# Reading a minibinder's interface with LexA

The starting design was a helical minibinder for LexA from Actinomycetota, the repressor of the bacterial DNA damage response. All structures and binding effects were predicted by computer, and none was measured.

Target sequence: MAKKEGLTEKQSAFLKEIYRFISEKKYPPSIRELASISGFSSPRGASDHLNMLARKGYVQRNPSPRSLRLTEKAFWYLKVPNPFSDDNVMYLPLLGRIAAGKPVFAEENISEYVPVSKHIMGRAEGQFILKVRGDSMSGDHIVDGDMLIVKIQDTAENGDIIAALLNDEAVVKRFYRRSDGTVELISSNPLYEPIVVKDAIKIQGKVIAIYRSIY

Starting design: MRRRVRRVIRELERAGRDSPRARRIIRNFRREFERILDVENEEKKEKLLRDLLIQLRAFLRELRRAARRRRRR

The two are predicted to dock like this:
Amino acid sequence: MAKKEGLTEKQSAFLKEIYRFISEKKYPPSIRELASISGFSSPRGASDHLNMLARKGYVQRNPSPRSLRLTEKAFWYLKVPNPFSDDNVMYLPLLGRIAAGKPVFAEENISEYVPVSKHIMGRAEGQFILKVRGDSMSGDHIVDGDMLIVKIQDTAENGDIIAALLNDEAVVKRFYRRSDGTVELISSNPLYEPIVVKDAIKIQGKVIAIYRSIY
Amino acid sequence: MRRRVRRVIRELERAGRDSPRARRIIRNFRREFERILDVENEEKKEKLLRDLLIQLRAFLRELRRAARRRRRR
Repeated sequence: MAKKEGLTEKQSAFLKEIYRFISEKKYPPSIRELASISGFSSPRGASDHLNMLARKGYVQRNPSPRSLRLTEKAFWYLKVPNPFSDDNVMYLPLLGRIAAGKPVFAEENISEYVPVSKHIMGRAEGQFILKVRGDSMSGDHIVDGDMLIVKIQDTAENGDIIAALLNDEAVVKRFYRRSDGTVELISSNPLYEPIVVKDAIKIQGKVIAIYRSIY
Repeated sequence: MRRRVRRVIRELERAGRDSPRARRIIRNFRREFERILDVENEEKKEKLLRDLLIQLRAFLRELRRAARRRRRR
């Protein structure tokens, strides 16, 4: 059944299934999952429907797994709210690296934007995310793979966990200034020795939260 | 909390006295304890002490496990 501006009954039902999945799971479905929940005998049928919806402006996707997104046109057509609207979600830049002499938010430093709940994080202006590699901060309950929410600031107090540039490399350490003014960067893992800072330190920010997926 | 941390550090010193690696790690723990005592915010200091105590107890279990393995010979 062809419509002038709308979707066929089958296309509309398919779009509704996508919306229900995303609203419940909070991530987009794979092609195989869509085929299963929509009753297609193969992923090819589901993919063909997605291509049609994309041509009509209801969805966007790329070759990456689970890249499917609904457009505003889809939400308007279905008469439903966007479950990831700006009112409920903020986006924080995930930095792949932090280069000396460049703004933290320089495009070349940002690998992607990560959605986080406004209800959990509050206001996030002036924040970014670093992904943890290794176990040097395990004593502060920061483990490999964690995403650290970092508030941009150039100062720190004793006991703060900070992100800093050391030899053009981002490090995450506990900050300590001795009474004589000497700065130490402390791993929260006793197998690692303190770093005594001889030169000026470039503090990039203070770690204020940890985001971890448990699967 | 301070007293609990001191007590476990002393236990670690006894359990690890014959291992240069253990002595170095315990020294790093003691230095961290002293740094935490300099933290001005009392709420933050208390949290750091609790986290340190968890680490100290885990390491003490590790040392005691290693000692048991040596005695089985």

The binder's second helix lay across a loop and neighboring strands of LexA. Its Ile25, Asn28 and Phe29 gathered around target Pro190, while its Arg24 and Arg35 formed salt bridges with target Glu193 and Glu184, respectively. From the third helix, Lys44 paired with target Asp160 and Asp51 hydrogen-bonded to target His141.

Each round made several swaps in the reference, meaning the best design up to that point, so no result isolates a single swap.

## Round 1: I26V/V39E

With I26V/V39E, predicted binding suffered. Binder Ile26 had made no lasting contact, and Val39, in a loop, had only grazed target Asn158 and Gly159. The variant could not be placed reliably, and such faint contacts do little to explain why. The starting design remained the reference.

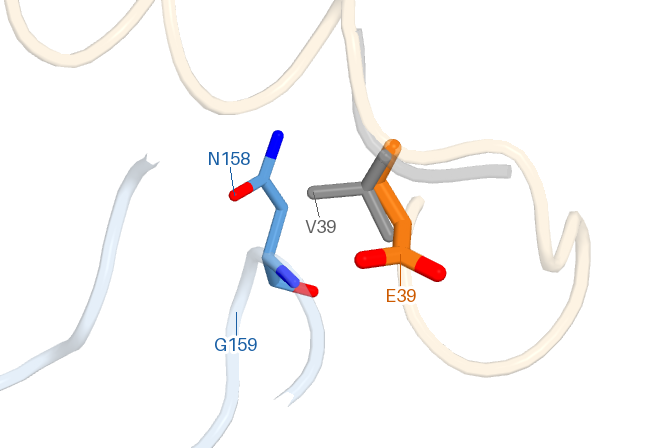
V39E laid onto the earlier pose near target Asn158 and Gly159, with the old side chain gray, the new one orange and target residues blue. These views use one predicted model apiece and draw its polar contacts as dashes; the text goes by what most predictions agree on, which may be fewer bonds.

## Round 2: F29A/R31W

F29A/R31W probably improved binding greatly, according to the prediction. Binder Arg31 had lacked a steady partner, whereas Trp31 lay against target Glu184, Pro194 and Val196 and hydrogen-bonded to Glu184. An indole offers both a broad nonpolar face and an NH donor, which plausibly suited this mixed patch. Ala29 only brushed target Pro190, where phenylalanine had rested.

Elsewhere, binder Arg27 gained a salt bridge to target Glu193, while binder Asp38 lost its hydrogen bond to target Tyr176. This variant became the reference.

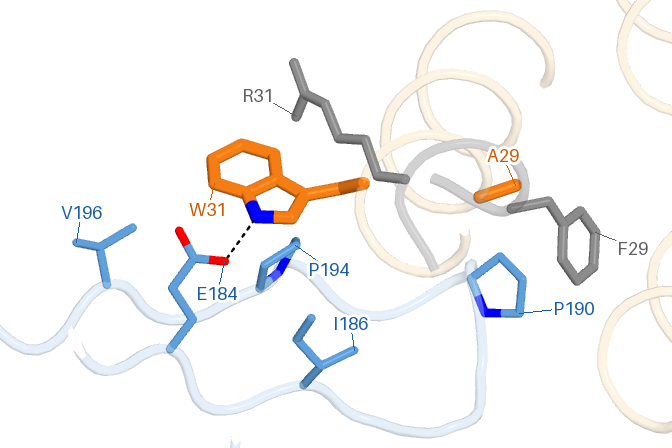
R31W and F29A with target Glu184, Pro190, Pro194 and Val196.

## Round 3: R21M/W31L/Q55E

Basically, R21M/W31L/Q55E pushed predicted binding far downward. No dependable pose emerged, so any explanation rests on the old contacts. Leucine could not supply binder Trp31's hydrogen bond to target Glu184, and glutamate lacked the donor with which Gln55 had bonded to the backbone of target Ser188. Binder Arg21 had hardly met the target. The swaps were dropped.

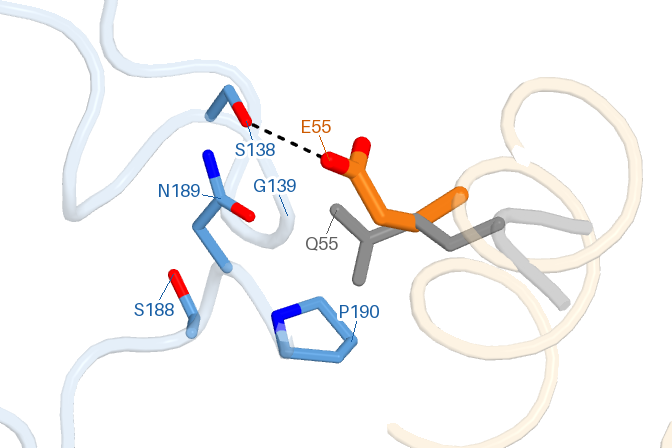
Q55E near target Gly139, Ser188 and Asn189.

## Round 4: R35Y/L56Q

The R35Y/L56Q variant was expected to bind much more weakly than the reference, and its placement was uncertain. Binder Arg35 had lain along target Tyr176, Arg178 and Ile186 while pairing with Glu184, a salt bridge that tyrosine cannot form. Leu56 had only skimmed target Pro190, though a polar replacement might have disturbed the binder's own packing. Neither swap was kept.

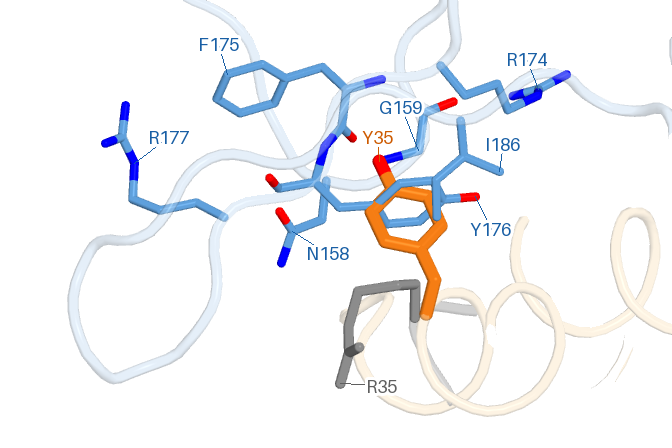
R35Y laid onto the earlier pose near target Arg174, Tyr176 and Ile186.

## Round 5: I25M/V39Q/K44R

The computed effect of I25M/V39Q/K44R was strongly detrimental. In the reference, binder Ile25 touched target Leu191, Val39 touched Asn158, and Lys44 paired with Asp160 while sitting close to the like-charged Arg174. All three replacements were larger and may have fitted poorly, but without a trustworthy pose the cause stayed open. The reference stood.

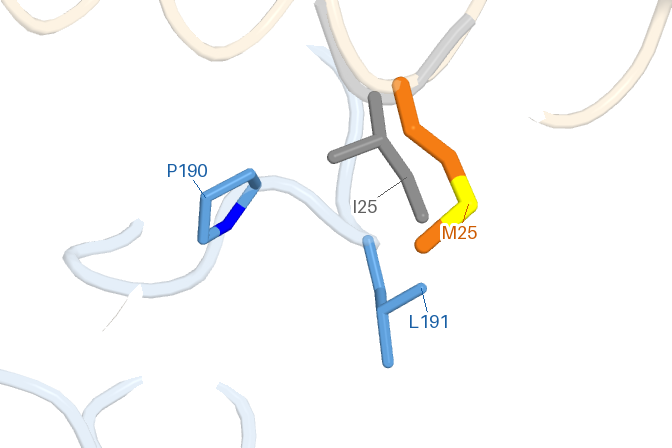
I25M laid onto the earlier pose beside target Pro190 and Leu191.

## Round 6: D18R/E32I/Q55F

D18R/E32I/Q55F left the design a stronger binder in the prediction. Binder Glu32 had contacted only target Ile186, whereas Ile32 also reached Ser188, Asn189 and Pro190. Phe55 gave up glutamine's contacts with target Gly139 and Ser188 and settled against Pro190 and Leu191.

Covering the nonpolar parts of this loop from both helices likely outweighed the lost hydrogen bond. Binder position 18 had no stable contact before or after. All three swaps entered the reference.

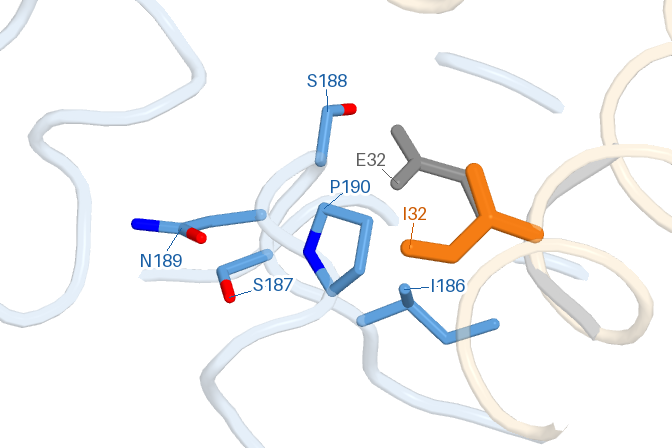
E32I with target Ile186, Ser188, Asn189 and Pro190.

## Round 7: R35K/V39Q

On the matter of R35K/V39Q, predicted binding suffered badly, and no clear pose was found. Lysine kept the charge of binder Arg35 but lacked its reach and flat guanidinium group, which may have mattered beside target Tyr176 and Glu184. However, V39Q, next to target Asn158, had also featured in round 5 and could have contributed. Both were discarded.

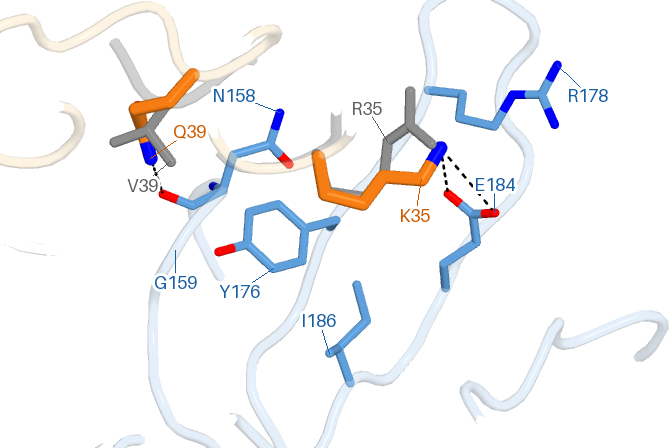
R35K and V39Q with target Asn158, Tyr176, Glu184 and Ile186.

## Round 8: R21E/A29Q

R21E/A29Q probably impaired binding severely, as modelled. Binder Arg21 had been at the fringe of target Leu191, while Ala29 now sat directly against Pro190. A longer, polar glutamine may have been hard to accommodate there, although the variant gave no reliable pose to check. The reference was unchanged.

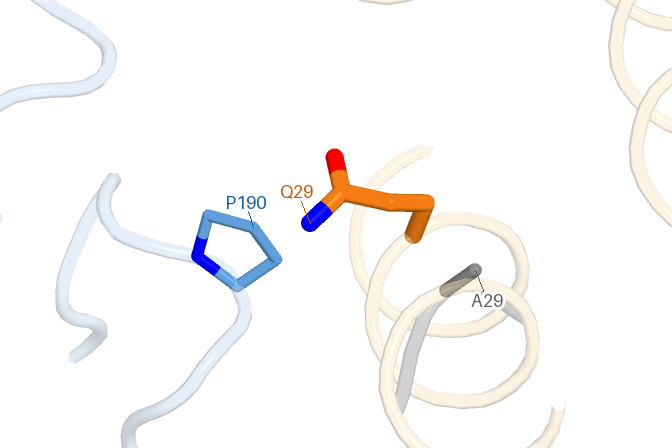
A29Q beside target Pro190.

## Round 9: N28R/D51A/F55L

Basically, N28R/D51A/F55L drove expected binding sharply down and left the pose unresolved. Binder Asn28 had hydrogen-bonded to target Glu193 and the backbone of Pro190, an arrangement the much longer arginine would struggle to copy. Alanine removed the group through which binder Asp51 bonded to target His141, and leucine offered less surface than Phe55 to Pro190 and Leu191. None was retained.

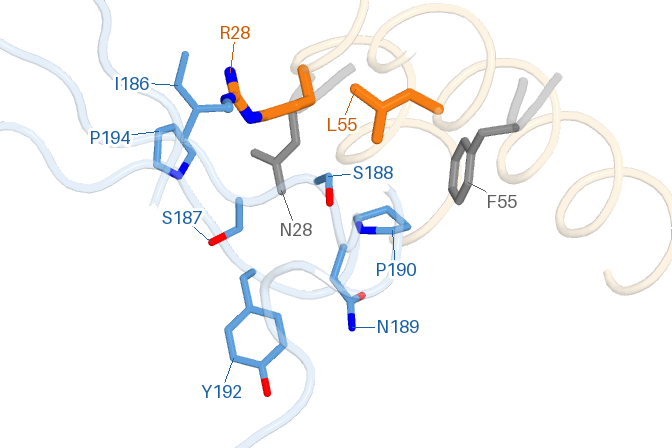
N28R and F55L near target Ser188, Pro190, Tyr192 and Pro194.

## Round 10: N28K/I32N/D51E

The N28K/I32N/D51E variant was predicted to bind far more weakly than the reference and could not be positioned with certainty. Lysine and glutamate lengthened binder positions 28 and 51, perhaps overshooting their hydrogen-bond partners on the target. Asn32 brought a polar amide to where isoleucine had covered target Ile186 and Pro190. The variant was set aside.

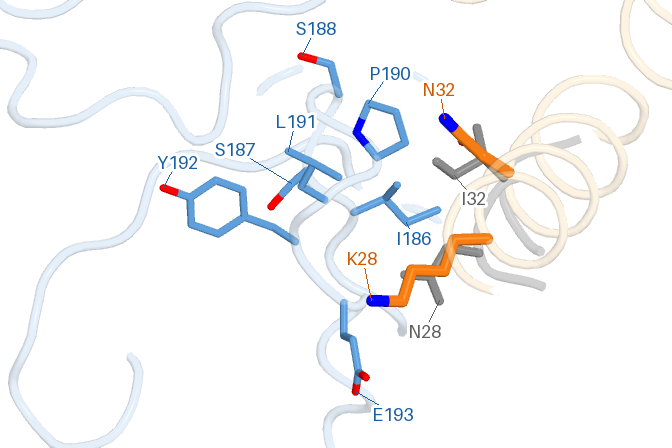
N28K and I32N near target Ile186, Pro190 and Glu193.

## Round 11: W31R/F55R

The modelled effect of W31R/F55R was detrimental. Binder Arg31 formed a salt bridge with target Glu184 and still touched Pro194, but it lost Val196 and came near the positive Arg178. Arg55 left target Pro190 and Leu191 for Gly139 and Asn189. The new charge pair apparently did not repay the lost aromatic packing, and the reference kept both rings.

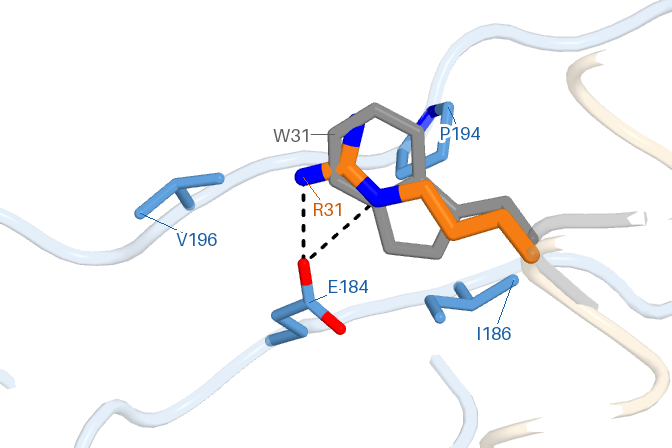
W31R with target Glu184, Pro194 and Val196.

## Round 12: R24K/R35W

R24K/R35W left the design a far weaker binder by prediction. Binder Lys24 still touched target Glu193 but without arginine's salt bridge. Trp35 contacted target Gly159, Arg174, Tyr176 and Ile186, yet could not pair with Glu184. Binder Asn28 also lost its hydrogen bond to target Glu193. Extra bulk seemed a poor substitute for these polar links, and both arginines stayed.

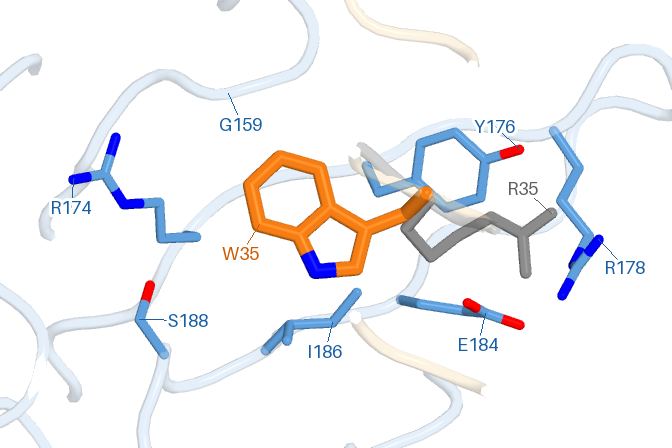
R35W among target Arg174, Tyr176, Glu184 and Ile186.

## Round 13: N28L/F55W

With N28L/F55W, computed binding fell steeply, and no convincing pose remained. Leucine was close to binder Asn28 in size but could not make its side-chain hydrogen bonds to the target loop. Tryptophan may have been too bulky where binder Phe55 had met target Pro190 and Leu191. Neither was carried forward.

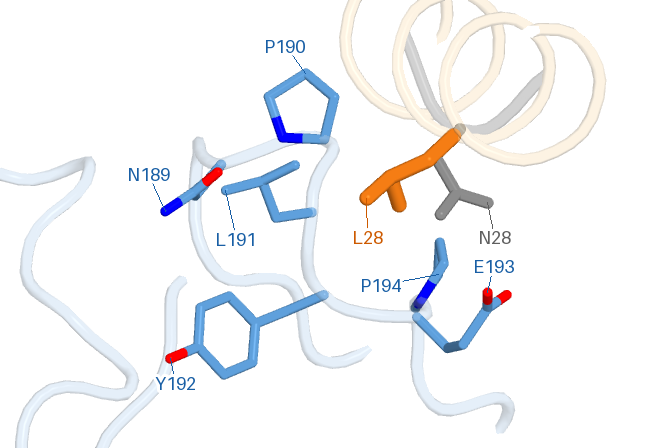
N28L laid onto the earlier pose near target Pro190, Glu193 and Pro194.

## Round 14: D38E/L48F

D38E/L48F probably weakened binding greatly, the prediction suggested. The backbone of binder Asp38 had hydrogen-bonded to target Asn158, whereas Glu38 made only glancing contacts. Phe48 lay against target Arg174, as leucine had. Binder Lys44 lost its salt bridge to target Asp160 and Asn28 its bond to Glu193, hinting that the larger side chains had shifted the binder. The reference held.

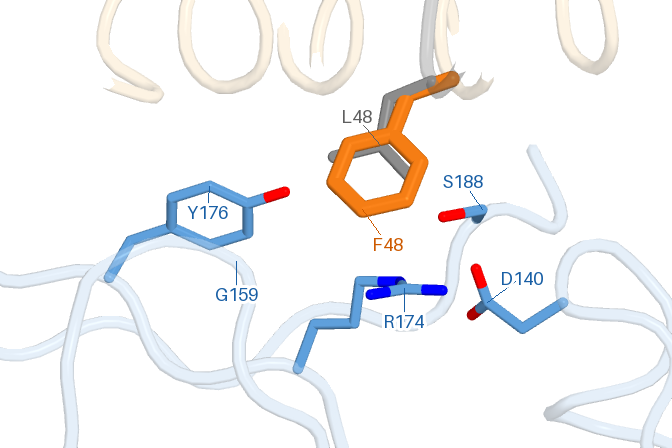
L48F near target Gly159, Arg174 and Tyr176.

## Round 15: W31F/I36P

Basically, W31F/I36P pushed modelled binding a long way down. Binder Phe31 touched target Glu184, Ile186 and Pro194 but lost tryptophan's hydrogen bond and its reach to Val196. Pro36 lost isoleucine's faint contact with target Tyr176 and may have distorted the second helix. Consistent with that, binder Ile32 left target Ile186, and binder Asn28 and Asp38 changed hydrogen-bond partners. Both swaps were rejected.

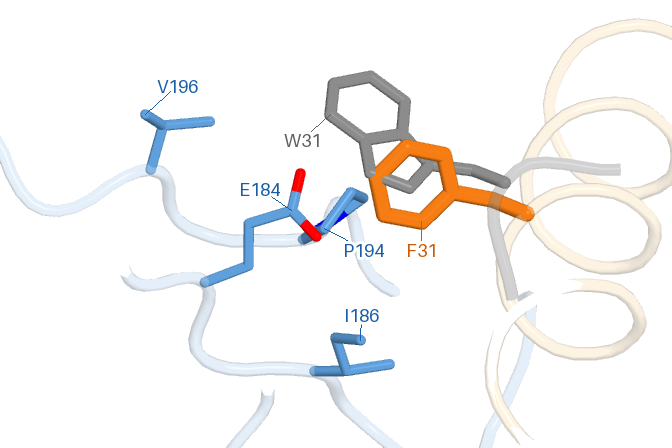
W31F with target Glu184, Ile186, Pro194 and Val196.

## Round 16: R21E/K44L

The R21E/K44L variant was expected to bind more strongly than the reference. Binder Leu44 kept lysine's contact with target Gly159 but gave up the salt bridge to Asp160. Removing a positive charge near target Arg174 may have helped, though the contacts do not settle this. Binder Asn28 also gained contact with target Pro194.

Binder Glu21 made no persistent contact, and its acceptance here pointed to A29Q as the likelier problem in round 8. This variant became the reference.

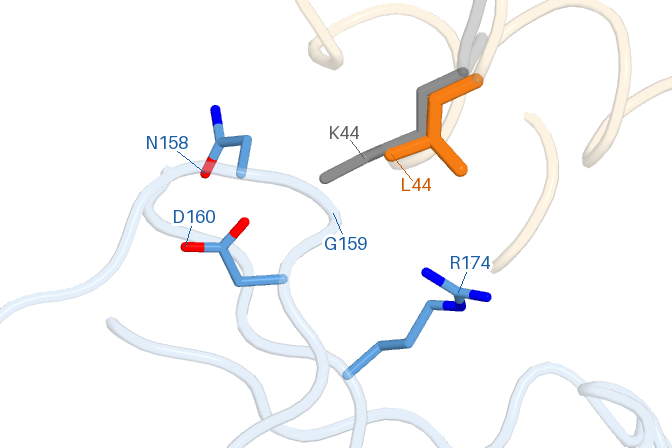
K44L near target Gly159, Asp160 and Arg174.

## Round 17: I25K/A29E/I32L

The predicted effect of I25K/A29E/I32L was heavily detrimental, with no credible pose. Binder Ile25, Ala29 and Ile32 had all touched target Pro190. Two swaps placed charges beside that nonpolar ring, where burial would presumably be costly, and the third changed the branching of the side chain against target Ile186. The reference was retained.

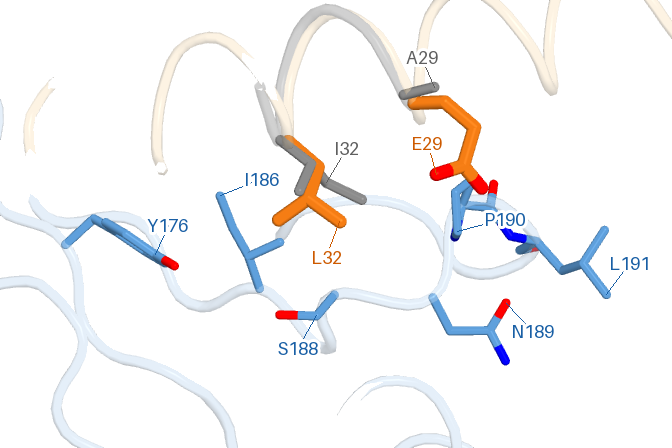
I32L and A29E laid onto the earlier pose near target Ile186, Pro190 and Leu191.

## The resulting design

The best design came from round 16 and carried D18R/R21E/F29A/R31W/E32I/K44L/Q55F. It was predicted to bind far better than the start, with a confidently modelled interface.

Final design: MRRRVRRVIRELERAGRRSPEARRIIRNARWIFERILDVENEELKEKLLRDLLIFLRAFLRELRRAARRRRRR

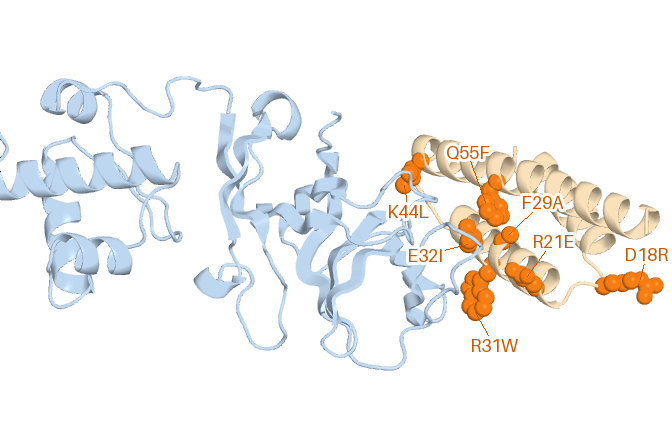
The final complex, with the target pale blue, the binder pale orange and side chains that differ from the start as orange spheres.

## What this target wants

The predictions favored nonpolar cover for target Ile186, Pro190 and Leu191, supplied by binder Ile25, a small Ala29, a branched Ile32 and an aromatic Phe55. They favored tryptophan at binder position 31, spanning target Pro194 and Val196 while hydrogen-bonding to Glu184.

Around this center, they favored polar side chains of particular lengths: binder Arg24 for target Glu193, Asn28 for Glu193 and the Pro190 backbone, Arg35 for Glu184, and Asp51 for His141. At the edge, the best design had an uncharged Leu44 against target Gly159 and kept Asp38, Val39 and Leu48.

The predictions argued against charged or polar replacements at binder positions 25, 29, 32 and 55, any tested substitute for Asn28, Trp31 or Arg35, and proline within the second helix. Even conservative swaps appeared in variants that fared badly, so shape seemed to matter alongside chemistry. Because the swaps came in groups, each of these preferences remains an inference.